Student: Which surface of the target, a TusA-related sulfurtransferase from Eubacteriales, does this nanobody cover?

Target: MKKHVDARGLSCPEPVLLTRQVLQDQVIQEITVLVDNKVAVENITRIAENSNCQVKVTKQDSDFMLTLIKIK

Starting nanobody: EVQLVESGGGLVQAGGSLRLSCAASGFTFSSAFMGWYRQAPGKQRVVVASILSDGSTYYPDSVKGRFTISRDNAKNTVYLQMNSLKPEDTAVYYCAKADASGYRVTYHWGQGTQVTVSS

In silico complex, binder last:
Amino acid sequence: MKKHVDARGLSCPEPVLLTRQVLQDQVIQEITVLVDNKVAVENITRIAENSNCQVKVTKQDSDFMLTLIKIK
Amino acid sequence: EVQLVESGGGLVQAGGSLRLSCAASGFTFSSAFMGWYRQAPGKQRVVVASILSDGSTYYPDSVKGRFTISRDNAKNTVYLQMNSLKPEDTAVYYCAKADASGYRVTYHWGQGTQVTVSS
């Protein structure tokens, strides 16, 4: 199951909290998160690695797309 | 249909306390990400408390130690206990939920309740 979180324009730390909440659903195996700043990229990467996820970051213009894939 | 109805706002003296309630319906409350937000005149709406489905909570430094978010799953209600209130806490307070039922995660907002803290 895939989910998409558009977190552009959300105040720190909402992108991280929302991503963390979505990761708790065991049915979800892949999450894409769209953010507009590097601080959010760093923080989401940290929680994803602590949650046993692979993280891929793709730059889209001035935004960033994070793809999180659960390992187990 | 998701409905969020805030109550408990009002006028209070600095140093006082208020408890806000948010009655929720139209979704599975026990699994929801819930939050309290506030918007002061001329400012952006900002988070003041969040509670995740696992019970973990978050507070910004501006309210940490003074505000407490909690939920009562039996009553489908989320609360915000506000203690040691300051004039700068004056704002419209909104209850919100994240909706992850579809592919896109979205937010639902209540109508808001006014909190005014006088010096």

Tutor: It covers a helix, including target E14, L17, L18, R20, Q21 and Q24, and a neighbouring strand around H4. The binder's CDR1, CDR2 and framework meet the helix, while CDR3 pairs with the strand. Numbering is sequential along each chain, not by an antibody scheme. All structures here are computed, and each edit's effect is inferred from the predicted interface rather than measured.

Student: What happens in the first round, with S56D and Y103R?

Tutor: The pair underperforms the starting design in silico. Binder S56 originally hydrogen-bonds to target R20, and binder Y103 lies along target K2, K3 and H4. The variant cannot be placed reliably, so its contacts are unknown.

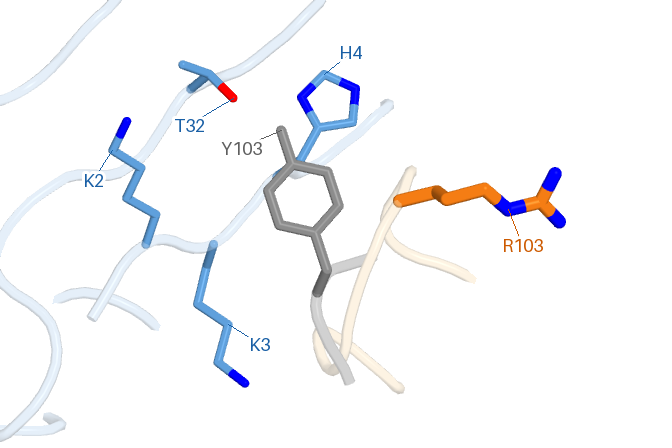
Y103R overlaid on the earlier pose, with the old side chain gray, the new one orange and target K2, K3, H4 and T32 blue. The close-ups each come from a single predicted structure, whose polar contacts are dashed; the description keeps to bonds found in a majority of the models.

Student: And Y103R with L52M?

Tutor: Predicted binding is weaker, again with an uncertain placement. Binder L52 normally rests against target R20 and Q21. Y103R is common to both setbacks, but neither isolates it.

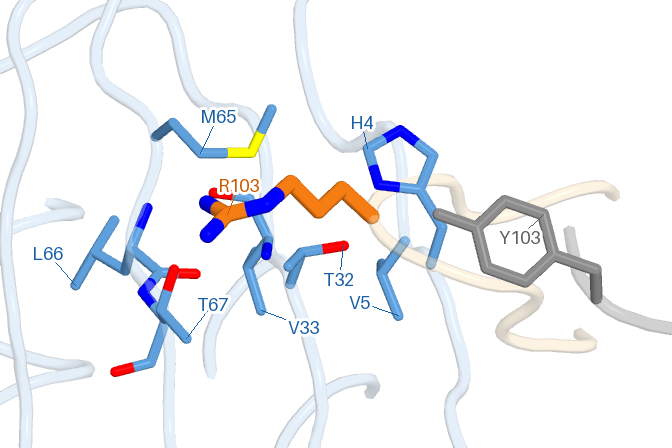
Y103R overlaid on the earlier pose, with target residues including H4, V5 and T32.

Student: What about S31E and F33V?

Tutor: The modelled interface deteriorates. Binder S31 only grazes target Q21, whereas binder F33 covers target L17, L18 and Q21. Valine may be too small for that patch, though no dependable structure emerges and either edit could matter.

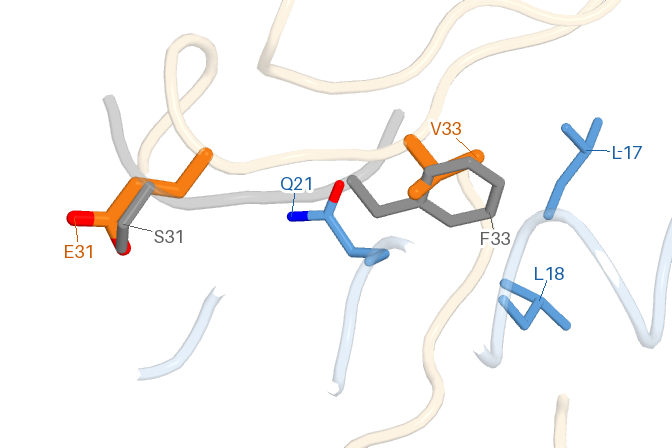
F33V and S31E beside target L17, L18 and Q21.

Student: How does F33H with R104Y fare?

Tutor: It underperforms in silico, without a trustworthy docking. Binder R104 originally touches and hydrogen-bonds to target H4. At binder position 33, polar histidine may suit the target's leucines less than phenylalanine does.

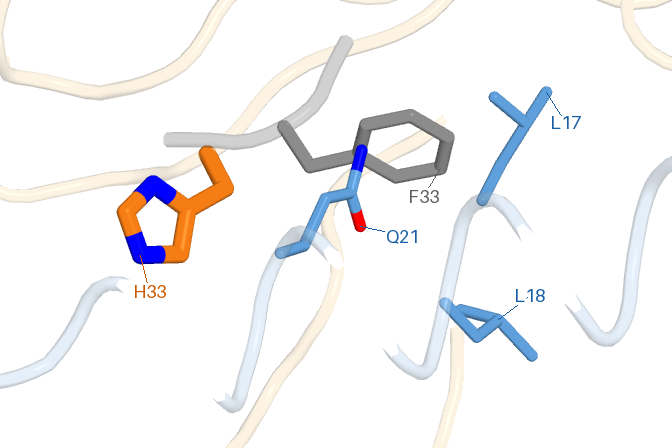
F33H beside target L17, L18 and Q21.

Student: What does L52E do alone?

Tutor: It is predicted to bind more weakly. Glutamate might seem a natural partner for target R20, but no reliable arrangement appears. Leucine's nonpolar contact with the stems of target R20 and Q21 may matter more than charge.

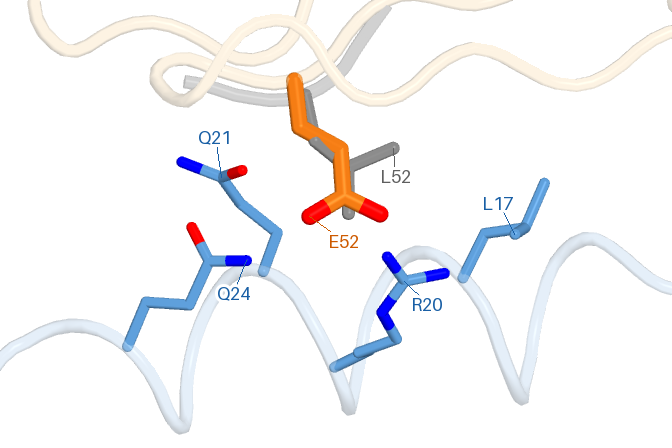
L52E overlaid on the earlier pose, near target L17, R20, Q21 and Q24.

Student: And D54E with R104Y?

Tutor: The prediction is about level, so neither is kept. Binder E54 retains the hydrogen bond to target Q24, and binder Y104 leans on target H4 without arginine's hydrogen bond. Binder S50 gains a hydrogen bond to target E14. This tolerance makes F33H the likelier problem in the earlier pairing.

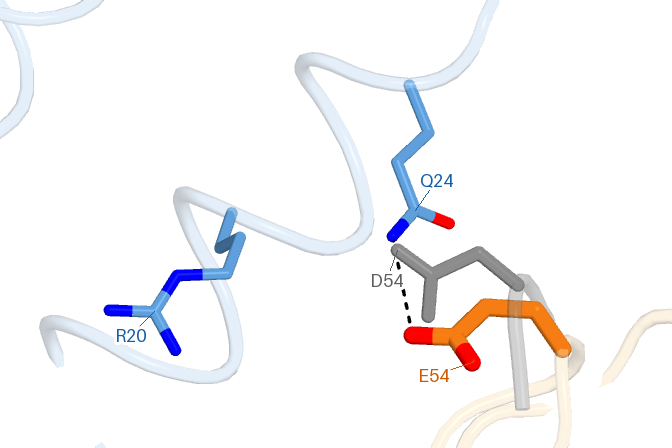
D54E near target R20 and Q24.

Student: What comes of Y103I?

Tutor: It performs about the same in silico and is not carried forward. The backbone hydrogen bond from binder position 103 moves from target H4 to D6, and tyrosine's packing disappears. Binder R104 now meets target D6, and binder V105 reaches target L10. CDR3 apparently can sit along this strand in more than one way.

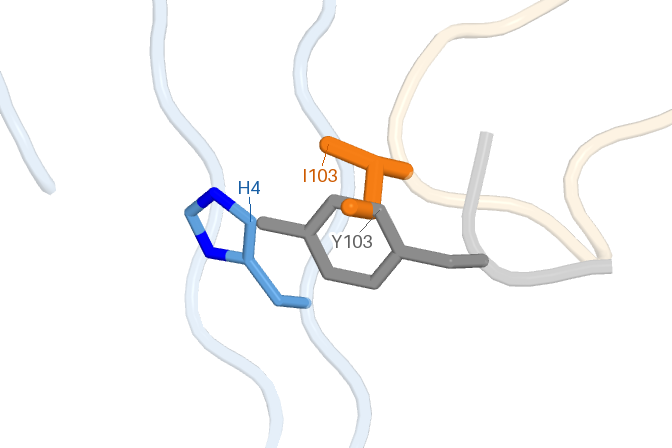
Y103I near target H4, with the old binder overlaid on the new pose.

Student: What about F33V by itself?

Tutor: The modelled interface deteriorates, leaving the binder's position unclear. So this edit hurts even without S31E, probably because valine cannot span target L17, L18 and Q21 as the ring does.

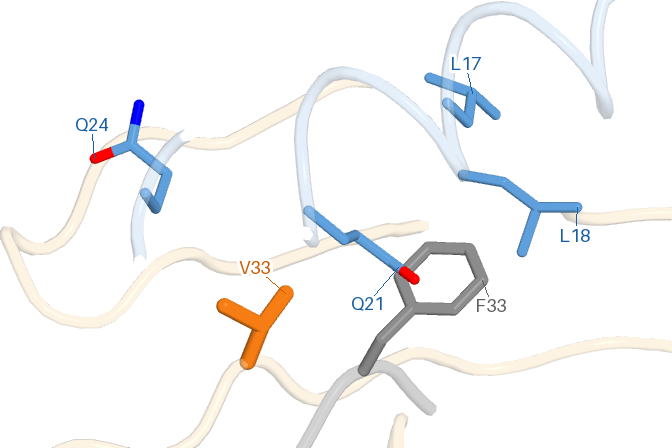
F33V with target L17, L18, Q21 and Q24.

Student: And L52N?

Tutor: Weaker binding is predicted, with no settled placement. Neutral asparagine falls short just as charged glutamate does, suggesting that the spot beside target R20 and Q21 prefers a hydrophobic side chain.

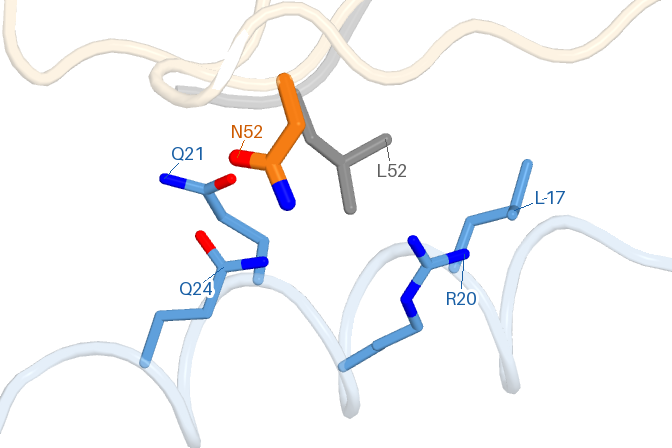
L52N overlaid on the earlier pose, near target L17, R20, Q21 and Q24.

Student: How does the round with A100Y go?

Tutor: It outperforms the start in silico and becomes the best design so far. Alanine offers only a backbone hydrogen bond to target K3. Tyrosine keeps that and nestles against target L18, Q21 and V22. This added coverage of the helix plausibly outweighs the contacts that binder G102 and Y103 lose around target K2 and K3.

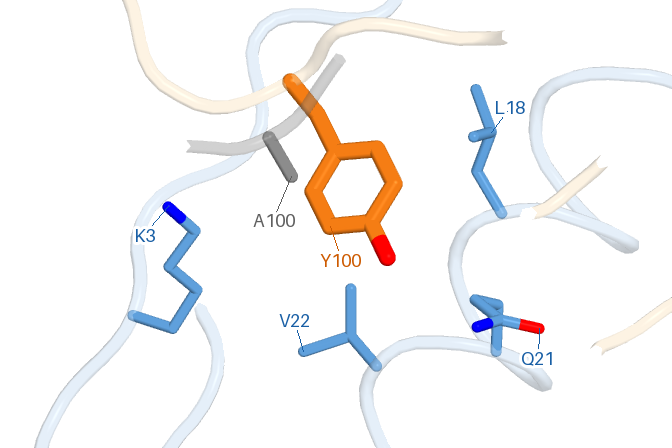
A100Y with target K3, L18, Q21 and V22, the old binder overlaid on the new pose.

Student: What if F33Y and A98L are added to that?

Tutor: The modelled interface improves greatly, and both join the best design so far. Binder Y33 covers the same target residues as phenylalanine, while position 98 trades a faint contact with target L18 for one with E14. Binder Y107 gains target L10, but binder L52 and S56 lose contacts with the helix. These changes do not explain so large a gain, and neither edit can be credited alone.

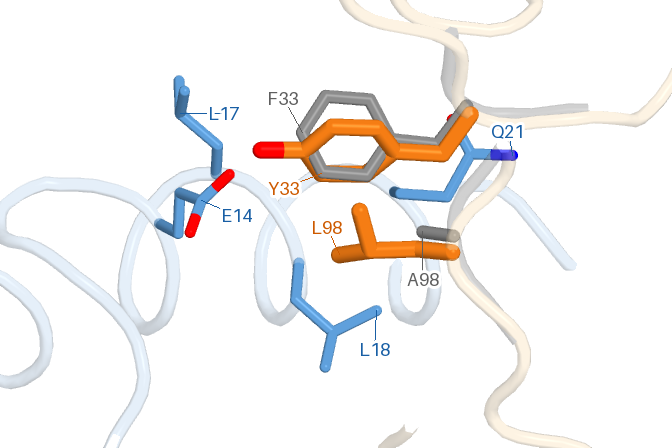
F33Y and A98L with target E14, L17, L18 and Q21.

Student: What does S50R do?

Tutor: It underperforms the best design so far by a wide margin in silico. Serine just brushes target L17, and the variant has no reliable placement. A long, charged arginine may simply not fit there, even with target E14 nearby.

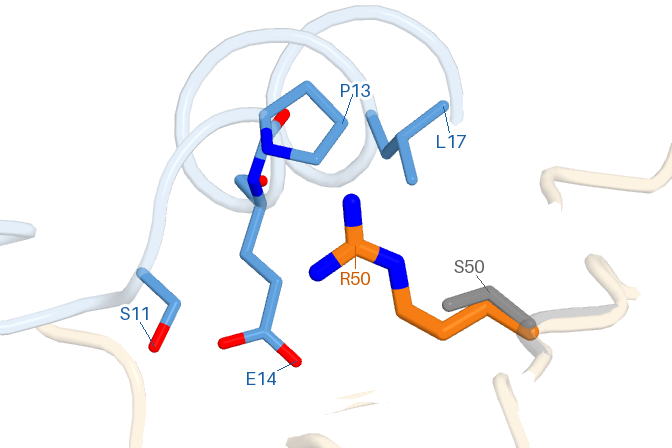
S50R overlaid on the earlier pose, near target S11, P13, E14 and L17.

Student: And D54H?

Tutor: It is predicted to bind far more weakly. Aspartate sits against target Q24 and hydrogen-bonds to it, while histidine's contacts cannot be assigned. Since glutamate is tolerated in an earlier pair, a carboxylate may suit this site better than a ring.

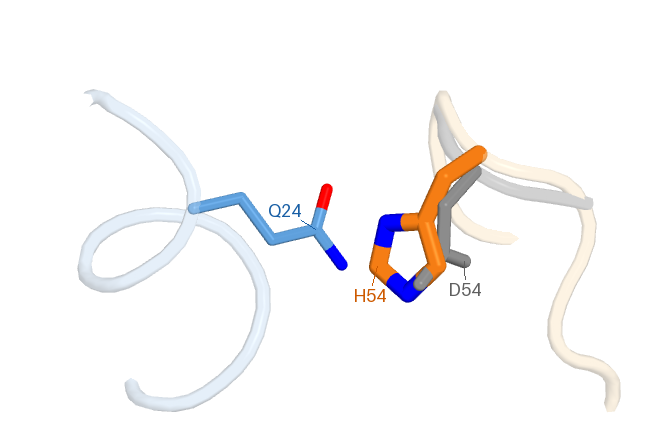
D54H overlaid on the earlier pose, beside target Q24.

Student: How about S53Y with Y103H?

Tutor: The modelled interface deteriorates. Binder Y53 keeps the backbone bond to target Q21 and lies against it, but loses serine's side-chain hydrogen bonds to Q21 and Q24. Binder Y103 by now contacts target H4 and pairs with the D6 backbone, whereas histidine hardly reaches D6. Either loss could be responsible.

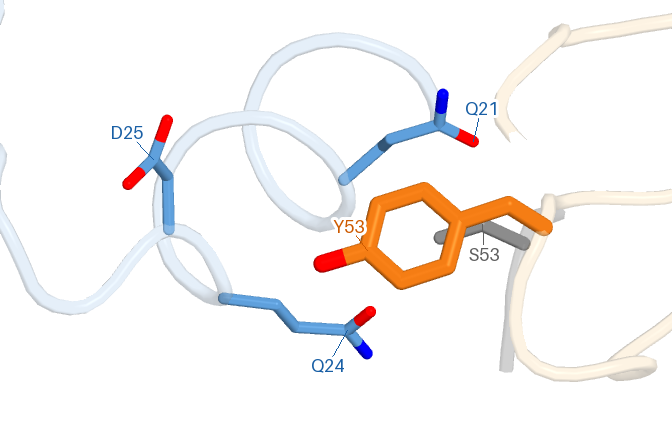
S53Y with target Q21, Q24 and D25.

Student: What happens with Y107H?

Tutor: It is predicted to bind more tightly, giving a new best design so far. Tyrosine contacts target L10 and E14 and hydrogen-bonds to E14; histidine keeps only the hydrogen bond. A smaller polar ring may sit more comfortably by that glutamate, but the contacts alone do not explain the gain.

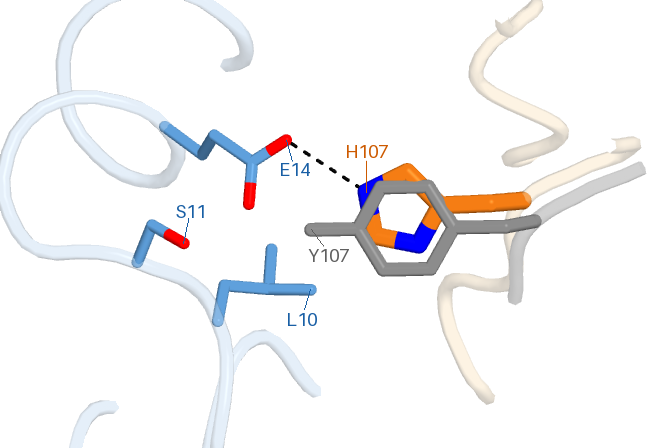
Y107H with target L10, S11 and E14.

Student: And S56Q?

Tutor: The modelled interface fares about the same, so serine stays. It has no steady target contact at this stage, and glutamine merely skims target R20 and Q24. Elsewhere, binder R104 loses both a salt bridge to target D6 and a like-charge approach to target R8, which may offset each other.

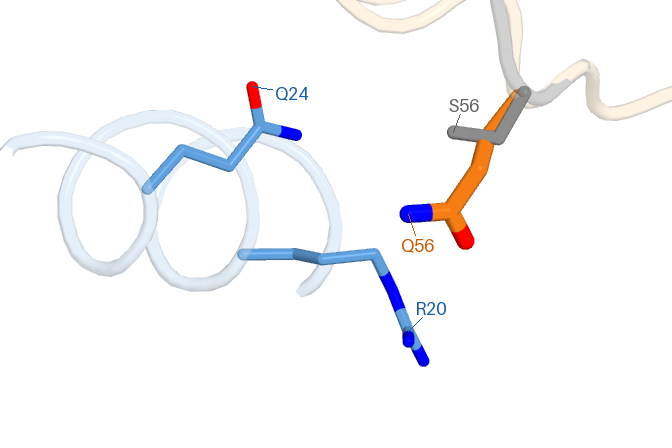
S56Q near target R20 and Q24.

Student: What does V105M do?

Tutor: It underperforms in silico. Methionine preserves valine's backbone bond to target D6 and its contacts with L10 and L18, though binder Y103 loses touch with target V5. The cause is unclear, but branched valine may better support the extended backbone that strand pairing needs.

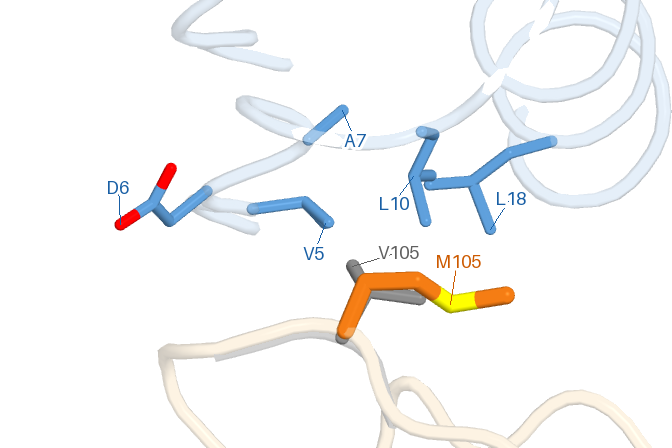
V105M with target V5, D6, A7, L10 and L18.

Student: Which design is best overall?

Tutor: The one carrying F33Y, A98L, A100Y and Y107H. It far outperforms the start in silico, and its interface is confidently predicted.

Final design: EVQLVESGGGLVQAGGSLRLSCAASGFTFSSAYMGWYRQAPGKQRVVVASILSDGSTYYPDSVKGRFTISRDNAKNTVYLQMNSLKPEDTAVYYCAKLDYSGYRVTHHWGQGTQVTVSS

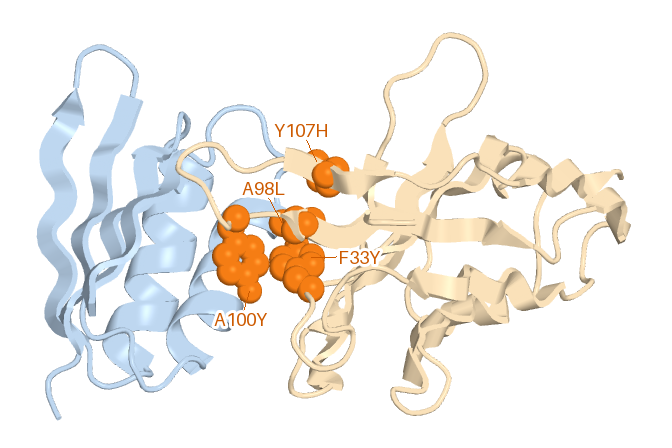
The final complex, with the target pale blue, the binder pale orange and side chains that differ from the start as orange spheres.

Student: So what does this target want from a binder?

Tutor: The predictions favor large aromatic residues at binder positions 33 and 100, covering target L17, L18, Q21 and V22, with leucine at 52 against target R20. Binder Y33 and L98 are supported only as a pair.

Around that patch they favor hydrogen bonds: binder Y37 and H107 to target E14, a small S53 to target Q21 and Q24, and an acidic residue at 54 to target Q24. Binder positions 103 and 105 pair with the backbone of target D6, with valine preferred to methionine at 105.

They argue against valine at binder position 33, polar replacements at 52, arginine at 50 and histidine at 54, and, less certainly, arginine at 103.